# Substitutions in a nanobody against an anti-anti-sigma factor

The starting design is a 118-residue nanobody modelled against a largely helical face of an anti-anti-sigma factor from Streptomycetaceae. No binding experiments were done, so every structure and outcome here is a computer prediction.

Target sequence: MSQVSFAVRRGGGGAGPVVLALTGDIDRDESVVLAEAAASVGEGDRDLRVDLSGVRFMDSSGLHFLVALRNEAEARGARFSLSGVRPQAARLVRLVGLEDFLGLPPETRSA

Starting nanobody: EVQLQASGGGLVQPGGSLRLSCAASGITGIILLMSWYRQAPGKQREVVATIFGGGDTEYQDSVEGRFTISRDMAKNTVYLQMNSLKPEDTAVYFCNALIRGGGVRDYWGQGTQVTVSS

Folding the sequences together gives this model.
Amino acid sequence: MSQVSFAVRRGGGGAGPVVLALTGDIDRDESVVLAEAAASVGEGDRDLRVDLSGVRFMDSSGLHFLVALRNEAEARGARFSLSGVRPQAARLVRLVGLEDFLGLPPETRSA
Amino acid sequence: EVQLQASGGGLVQPGGSLRLSCAASGITGIILLMSWYRQAPGKQREVVATIFGGGDTEYQDSVEGRFTISRDMAKNTVYLQMNSLKPEDTAVYFCNALIRGGGVRDYWGQGTQVTVSS
């Protein structure tokens, strides 16, 4: 069924954040891919942006993943941000009240 | 410190029922959600059911209609009612809570074994 994949972009010349782009649905069976994604961006000193424009659905395991990445970035002194958050994922983030913690863009916070 | 205690596992025949409990203690923040996960031998831990702070629930497709997650707010305890159990439900079941305090962190309980066998 559903599978998620990821790509990491580090920008030419080392400028800007590391971008982790996720594509697909994040559900119960994606823990291996998500762990690989986390490992691929869990080192270094650059800020992290997670691009969710390819994610139409995520469940609570996706929330745990985003929280872990945000906590790991902060632990190494890096900033964490989200981009491309679609309505379903935005509703999940709002449901738990983590809009500010995860940096949900204002246009995705409307009820 | 936050502690989660899972209990209620056991051996049951196919078609049988079990009720798991997960009691949270040491909470100094707000529980945002609580979940049940399971891990069968040689497999990855997977989320089975989640209940959110507002009461909404979420289920893995393979258990929807058979399992019910619920909670007792006064006791900070979450339950998983498992009906129509199948051999493929055999796993160690873990509870998890995502809690907001000074930051946001998840916490895990020790597992409780569920075995469905004739």

Numbering runs sequentially along each chain, without an antibody scheme. The nanobody's CDR1 touches target Leu98, while CDR2 meets target Asp59, Ser60, Leu92, Leu95 and Val96. CDR3 lies along target His64, Val67, Asn71, Gly97, Leu98 and Phe101, and the framework reaches target Arg28 and Val32. Each candidate carries one nanobody substitution and is compared with the reference, the best design so far.

1. Is R105Y, in CDR3, predicted to enhance affinity, reduce it or be neutral? Neutral. Arg105 only grazes target Asn71, and tyrosine packs against it. That closer contact apparently adds little, so the starting design remains the reference.

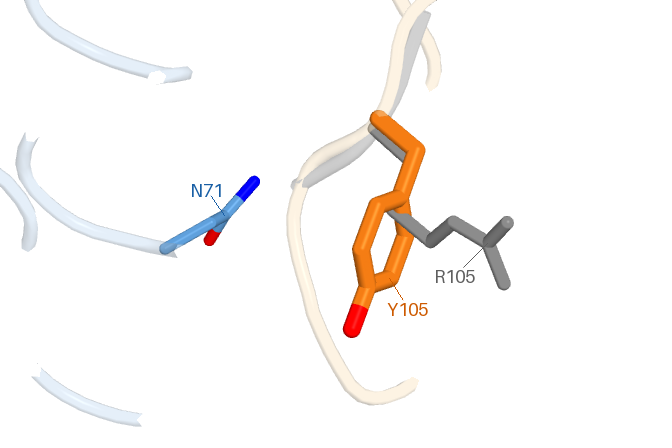
R105Y beside target Asn71, with the old side chain gray, the new one orange and target residues blue. Only one of the repeated predictions is pictured each time, with dashes for its possible hydrogen bonds; a bond that most other predictions lack is treated as absent in the text.

2. Is D56L, in CDR2, harmful or helpful in the model? Neither, apparently. Leucine rests on target Leu95 as aspartate does, and nanobody Asp61 gains a salt bridge to target Arg28. The more hydrophobic pairing brings no clear advantage and is not kept.

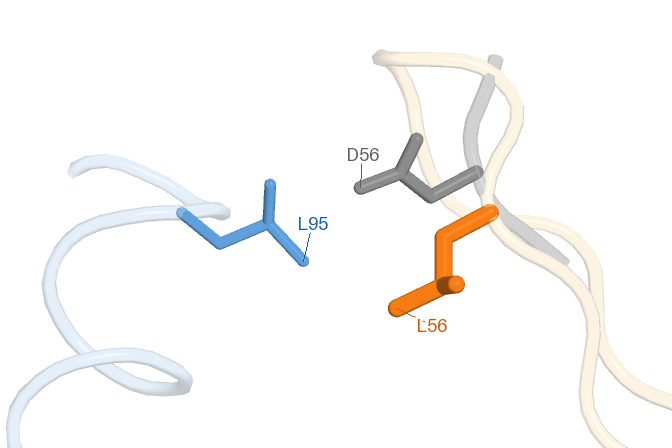
D56L beside target Leu95.

3. Does V104M, in CDR3, send predicted binding up, down or leave it flat? Sharply down. Val104 packs against target Val67, Leu98 and Phe101, and its backbone hydrogen-bonds to target Asn71. Methionine loses the Val67 contact, and nanobody Asn96 loses its hydrogen bond to target His64. A long, unbranched chain seems to fit this hydrophobic patch poorly.

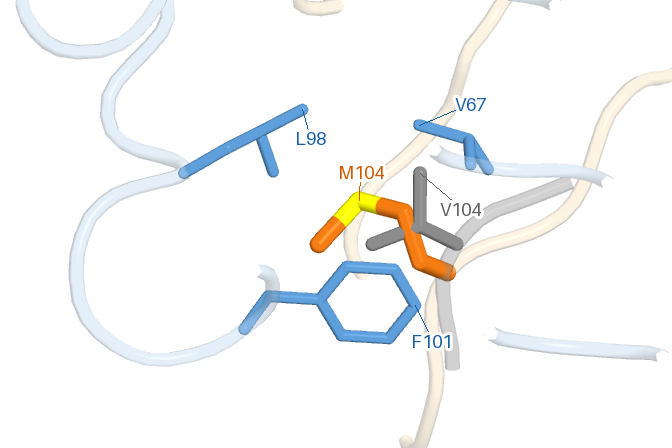
V104M with target Val67, Leu98 and Phe101.

4. Does V104T make the modelled nanobody stick better? No, it makes binding much worse. Threonine keeps the contacts with target Val67, Asn71 and Phe101 but loses target Leu98. Since it resembles valine in shape, the likely cost is a hydroxyl among nonpolar side chains.

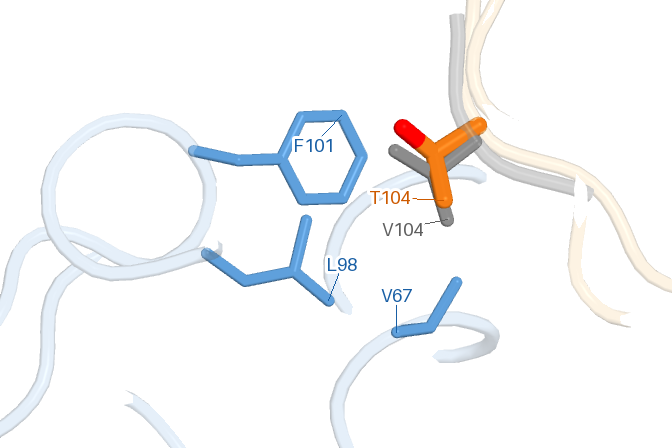
V104T with target Val67, Leu98 and Phe101.

5. Would L98Q, in CDR3, make the binder better? Probably not; it looks far worse. The nanobody's Leu98 lightly touches target His64, Val67 and Leu98. With glutamine, the complex cannot be placed reliably, hinting that this leucine matters more than its light contacts suggest.

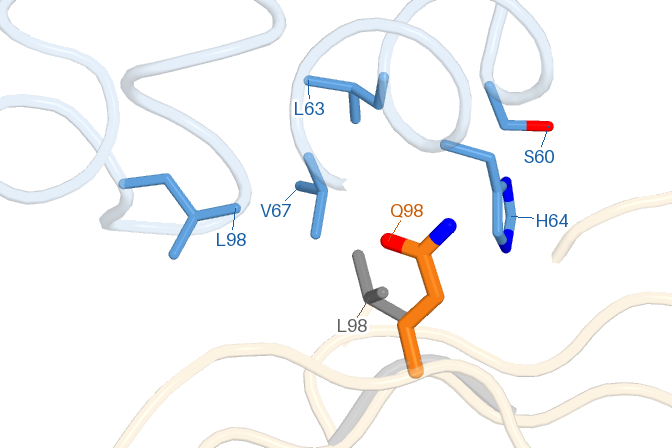
L98Q laid onto the earlier design's pose, with target Ser60, Leu63, His64, Val67 and Leu98.

6. Does R100P, in CDR3, improve computed affinity? No, it drops steeply. Arg100 hydrogen-bonds to the backbone of target Gly97, whereas proline makes no lasting contact. Nanobody Leu98 and Asp106 gain interactions with target His64, but these do not compensate. Proline cannot donate the lost bond and may also distort the loop.

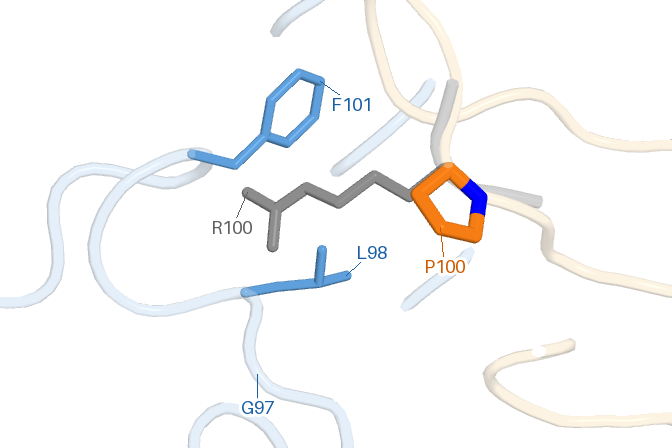
R100P with target Gly97, Leu98 and Phe101.

7. Is R100M expected to be affinity-enhancing, affinity-reducing or neutral? Affinity-reducing. Methionine merely brushes target Gly97 and Leu98. It preserves much of arginine's length and flexibility, so the missing hydrogen bond is a plausible cost shared with proline.

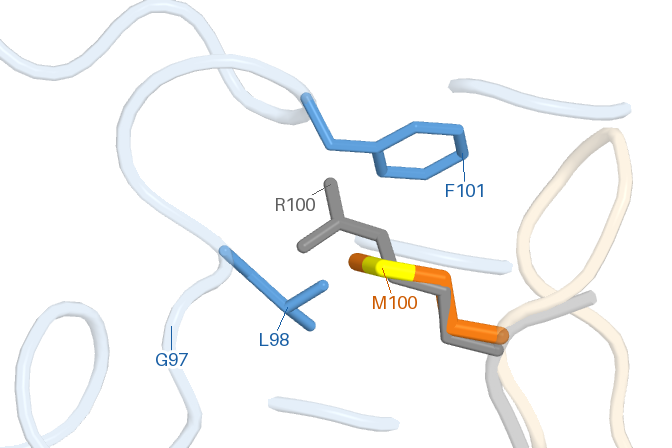
R100M with target Gly97, Leu98 and Phe101.

8. Does V104E help or harm predicted binding? It harms it greatly, apparently. Valine's packing on target Val67, Leu98 and Phe101 gives way to a complex too uncertain to interpret. Burying a carboxylate against that nonpolar patch would probably be costly.

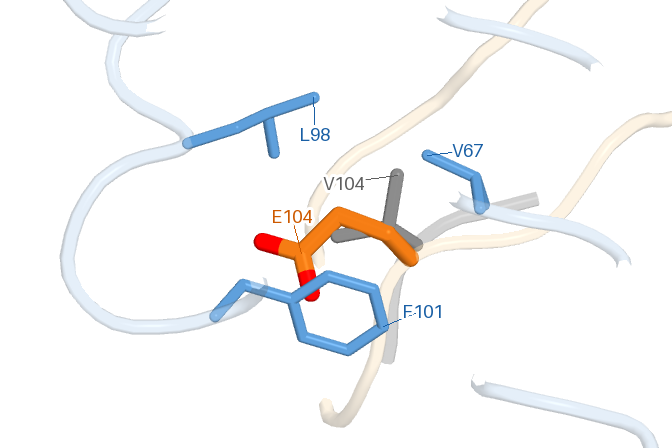
V104E with target Val67, Leu98 and Phe101.

9. Up, down or flat: how does L32F, in CDR1, affect modelled binding? Far down. Leu32 packs on target Leu98, and phenylalanine also reaches target Val96 and Gly97. Despite gains elsewhere, nanobody Arg100 loses its bond to target Gly97, while nanobody Asn96 loses its bond to target His64 and Asp106 its packing there. The ring may displace CDR3.

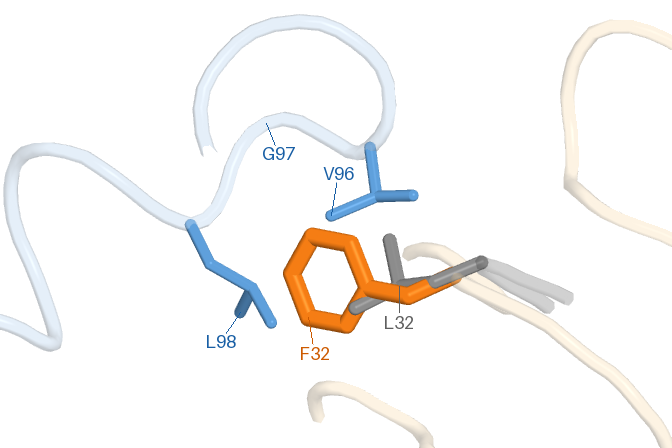
L32F with target Val96, Gly97 and Leu98.

10. Is R105Q predicted to tighten the nanobody's hold? No, binding stays roughly where it was. Glutamine skims target Asn71 just as arginine does, and nanobody Leu98 settles against target His64. The positive charge at 105 appears dispensable.

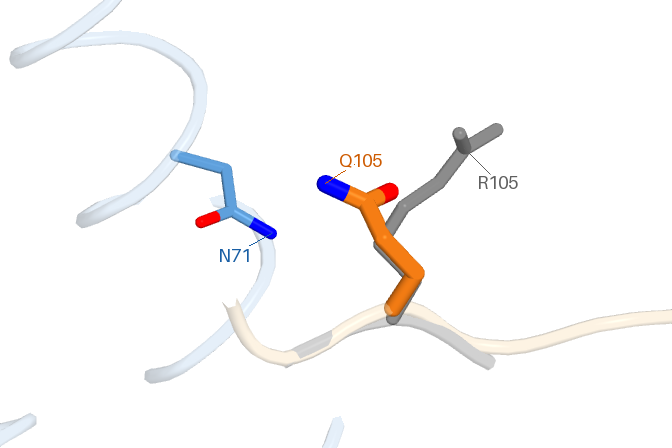
R105Q beside target Asn71.

11. Would G102S, in CDR3, give a better design? Probably not; it looks unchanged. Neither glycine nor serine stays in contact with the target, and the loop seems to accommodate the small side chain.

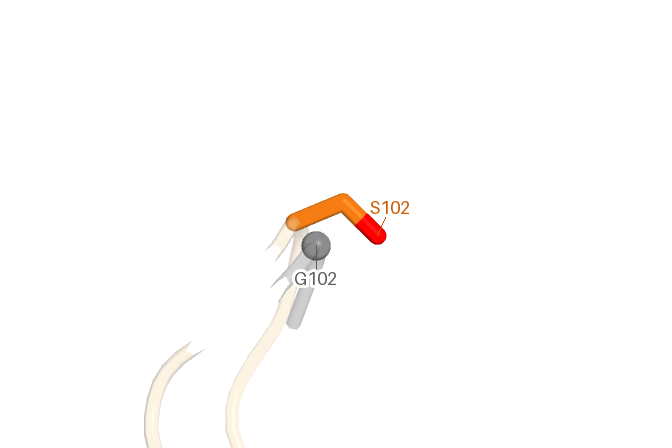
G102S, with no target residue close enough to be drawn.

12. Does computed affinity improve with L32Y? No, it drops. Like phenylalanine, tyrosine extends beyond target Leu98 to Val96 and Gly97, and nanobody Arg100 again loses its hydrogen bond. Nanobody Phe52 gains packing on target Ser60, and nanobody Asp106 a bond to target His64. Asn96 of the nanobody keeps its bond this time, perhaps explaining the milder loss.

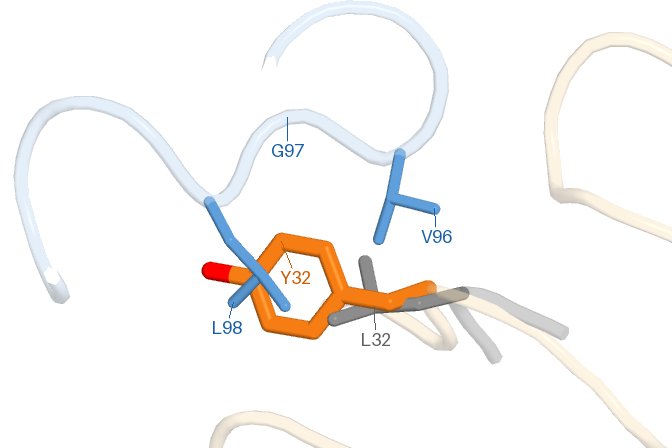
L32Y with target Val96, Gly97 and Leu98.

13. Should T50L, in CDR2, be classed as enhancing, reducing or neutral for predicted affinity? Strongly reducing. Thr50 packs on target Ser60 and hydrogen-bonds to it, while leucine hardly reaches it. Nanobody Glu58 loses contact with target Asp59 and the Ser60 backbone, and new contacts from nanobody Leu33, Tyr37 and Arg45 do not compensate. A small polar side chain seems to suit this site.

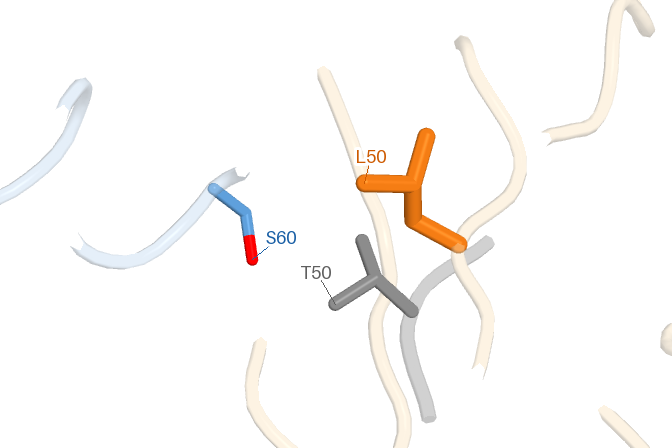
T50L beside target Ser60.

14. Is L98Y helpful or harmful in the model? Very harmful, apparently. The nanobody's leucine sits lightly against target His64, Val67 and Leu98, and tyrosine yields no dependable binding arrangement. Together with glutamine, this suggests little tolerance for added polarity or bulk.

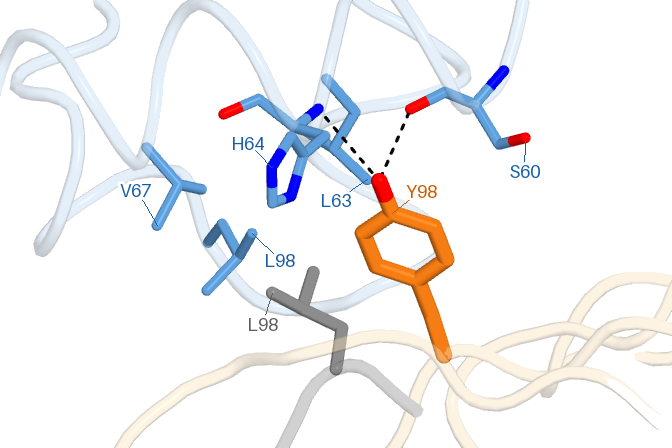
L98Y with target Ser60, Leu63, His64, Val67 and Leu98.

15. Does predicted binding go up, go down or stay flat with F52V, in CDR2? It goes down. Phe52 covers target Leu92, Leu95 and Val96, whereas valine misses Leu92. The ring's reach across this hydrophobic surface probably matters.

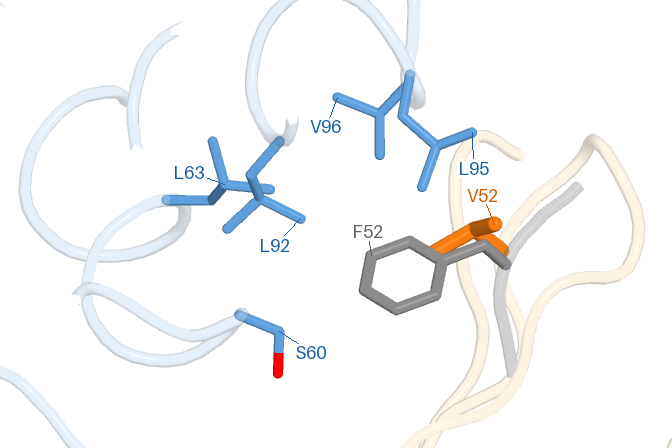
F52V with target Ser60, Leu63, Leu92, Leu95 and Val96.

16. Does D106A, in CDR3, make the modelled nanobody hold on better? Yes, it improves binding. Asp106 packs against target His64, which alanine only brushes, so the contacts do not explain the gain. Removing a partly buried charge is one possibility. This candidate becomes the reference.

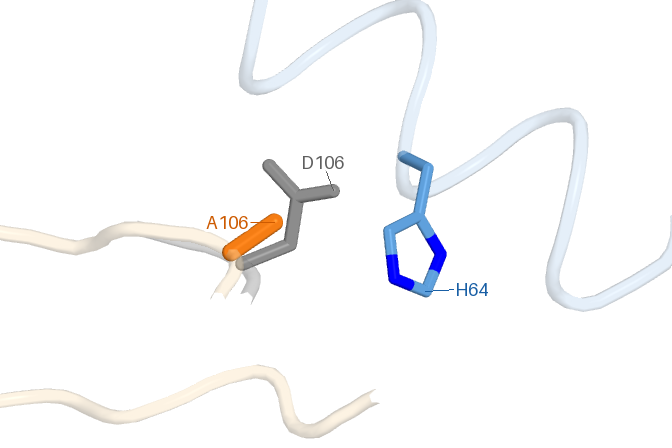
D106A beside target His64.

17. Would D56N improve on the reference, which now carries Ala106? Probably not; it looks about the same. Here Asp56 grazes target Arg91 and Leu95. Asparagine packs on Leu95, while nanobody Glu46 loses a salt bridge to target Arg28. Position 56 again seems tolerant, and aspartate stays.

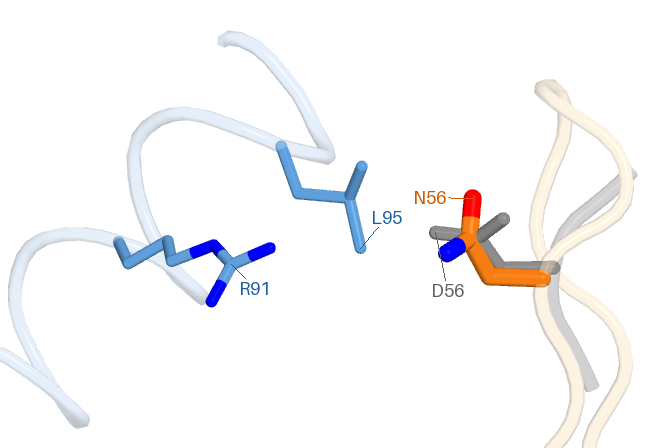
D56N with target Arg91 and Leu95.

18. Does V104I raise computed affinity? Yes, affinity improves. Isoleucine retains valine's packing on target Val67, Leu98 and Phe101 and the backbone bond to target Asn71. Its extra carbon may fill the patch better while preserving the branched, nonpolar shape. Elsewhere, nanobody Leu33 gains contact with target Ser60, and nanobody Gln44 with target Arg28 and Glu30, though the nanobody's Glu46 salt bridge is lost. The new reference carries both D106A and V104I.

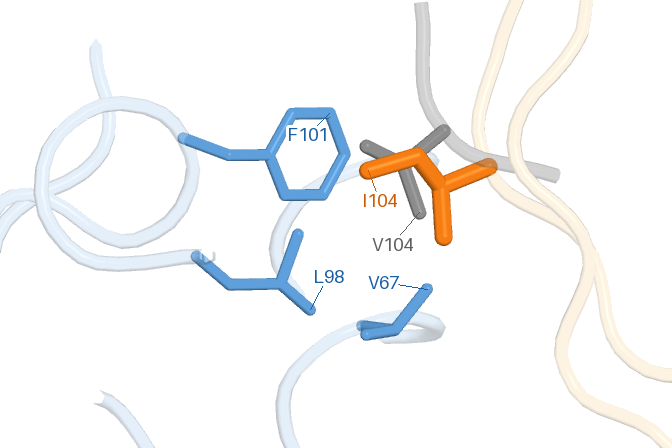
V104I with target Val67, Leu98 and Phe101.

19. Is L32V predicted to enhance affinity, reduce it or be neutral? It reduces it greatly. Valine packs on target Val96 instead of Leu98. Nanobody Leu33 and Ser35 lose contacts with target Ser60, and nanobody Gln44 loses its packing on target Arg28. With both smaller and larger replacements faring worse, leucine's size and shape appear well matched to the site.

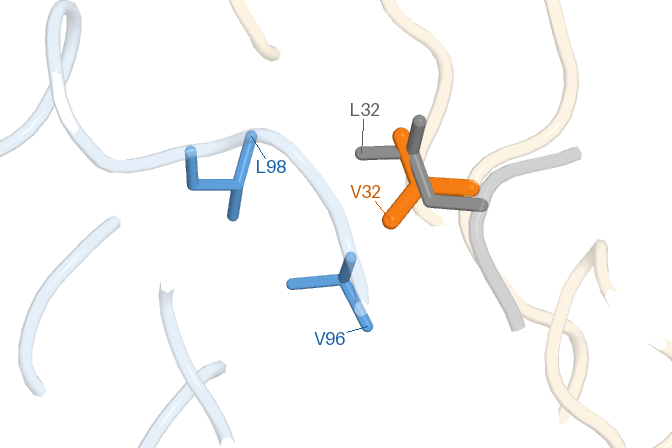
L32V with target Val96 and Leu98.

The best design overall combines D106A and V104I. It is predicted to be far better than the starting nanobody, with a confidently modelled interface.

Final nanobody: EVQLQASGGGLVQPGGSLRLSCAASGITGIILLMSWYRQAPGKQREVVATIFGGGDTEYQDSVEGRFTISRDMAKNTVYLQMNSLKPEDTAVYFCNALIRGGGIRAYWGQGTQVTVSS

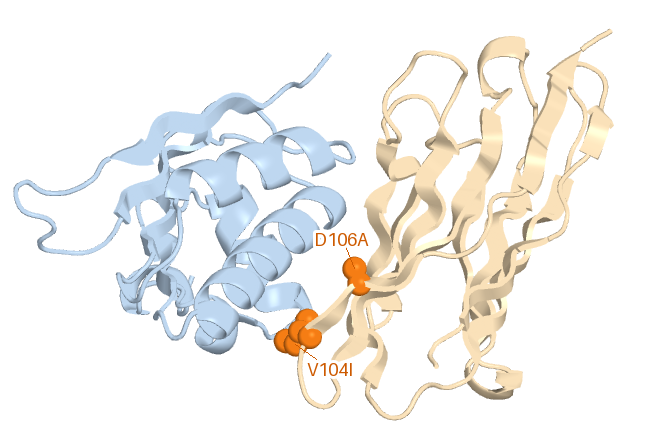
The final complex, with the target pale blue, the nanobody pale orange and the side chains that differ from the start as orange spheres.

Against this target, the predictions favor closely fitted hydrophobic side chains supported by hydrogen bonds. The binder's position 104 wants a branched, nonpolar residue, preferably isoleucine, against target Val67, Leu98 and Phe101. Leucine suits binder position 32, against target Leu98, and binder position 98, against target His64 and Val67. Phenylalanine at 52 spans target Leu92, Leu95 and Val96.

The favored polar contacts join binder Thr50 to target Ser60 and binder Arg100 to the backbone of target Gly97. The final model also links binder Asn96 to target His64, Glu58 to target Arg91 and Arg45 to target Asp29, though these positions are untested. Beside target His64, alanine is preferred to aspartate at binder position 106, while 56, 102 and 105 tolerate the changes tried.

The predictions argue against polar, charged or long unbranched side chains at binder position 104, glutamine or tyrosine at 98, and a larger or smaller residue at 32. They also disfavor shrinking the binder's Phe52 or giving up the hydrogen bonds of its Thr50 and Arg100.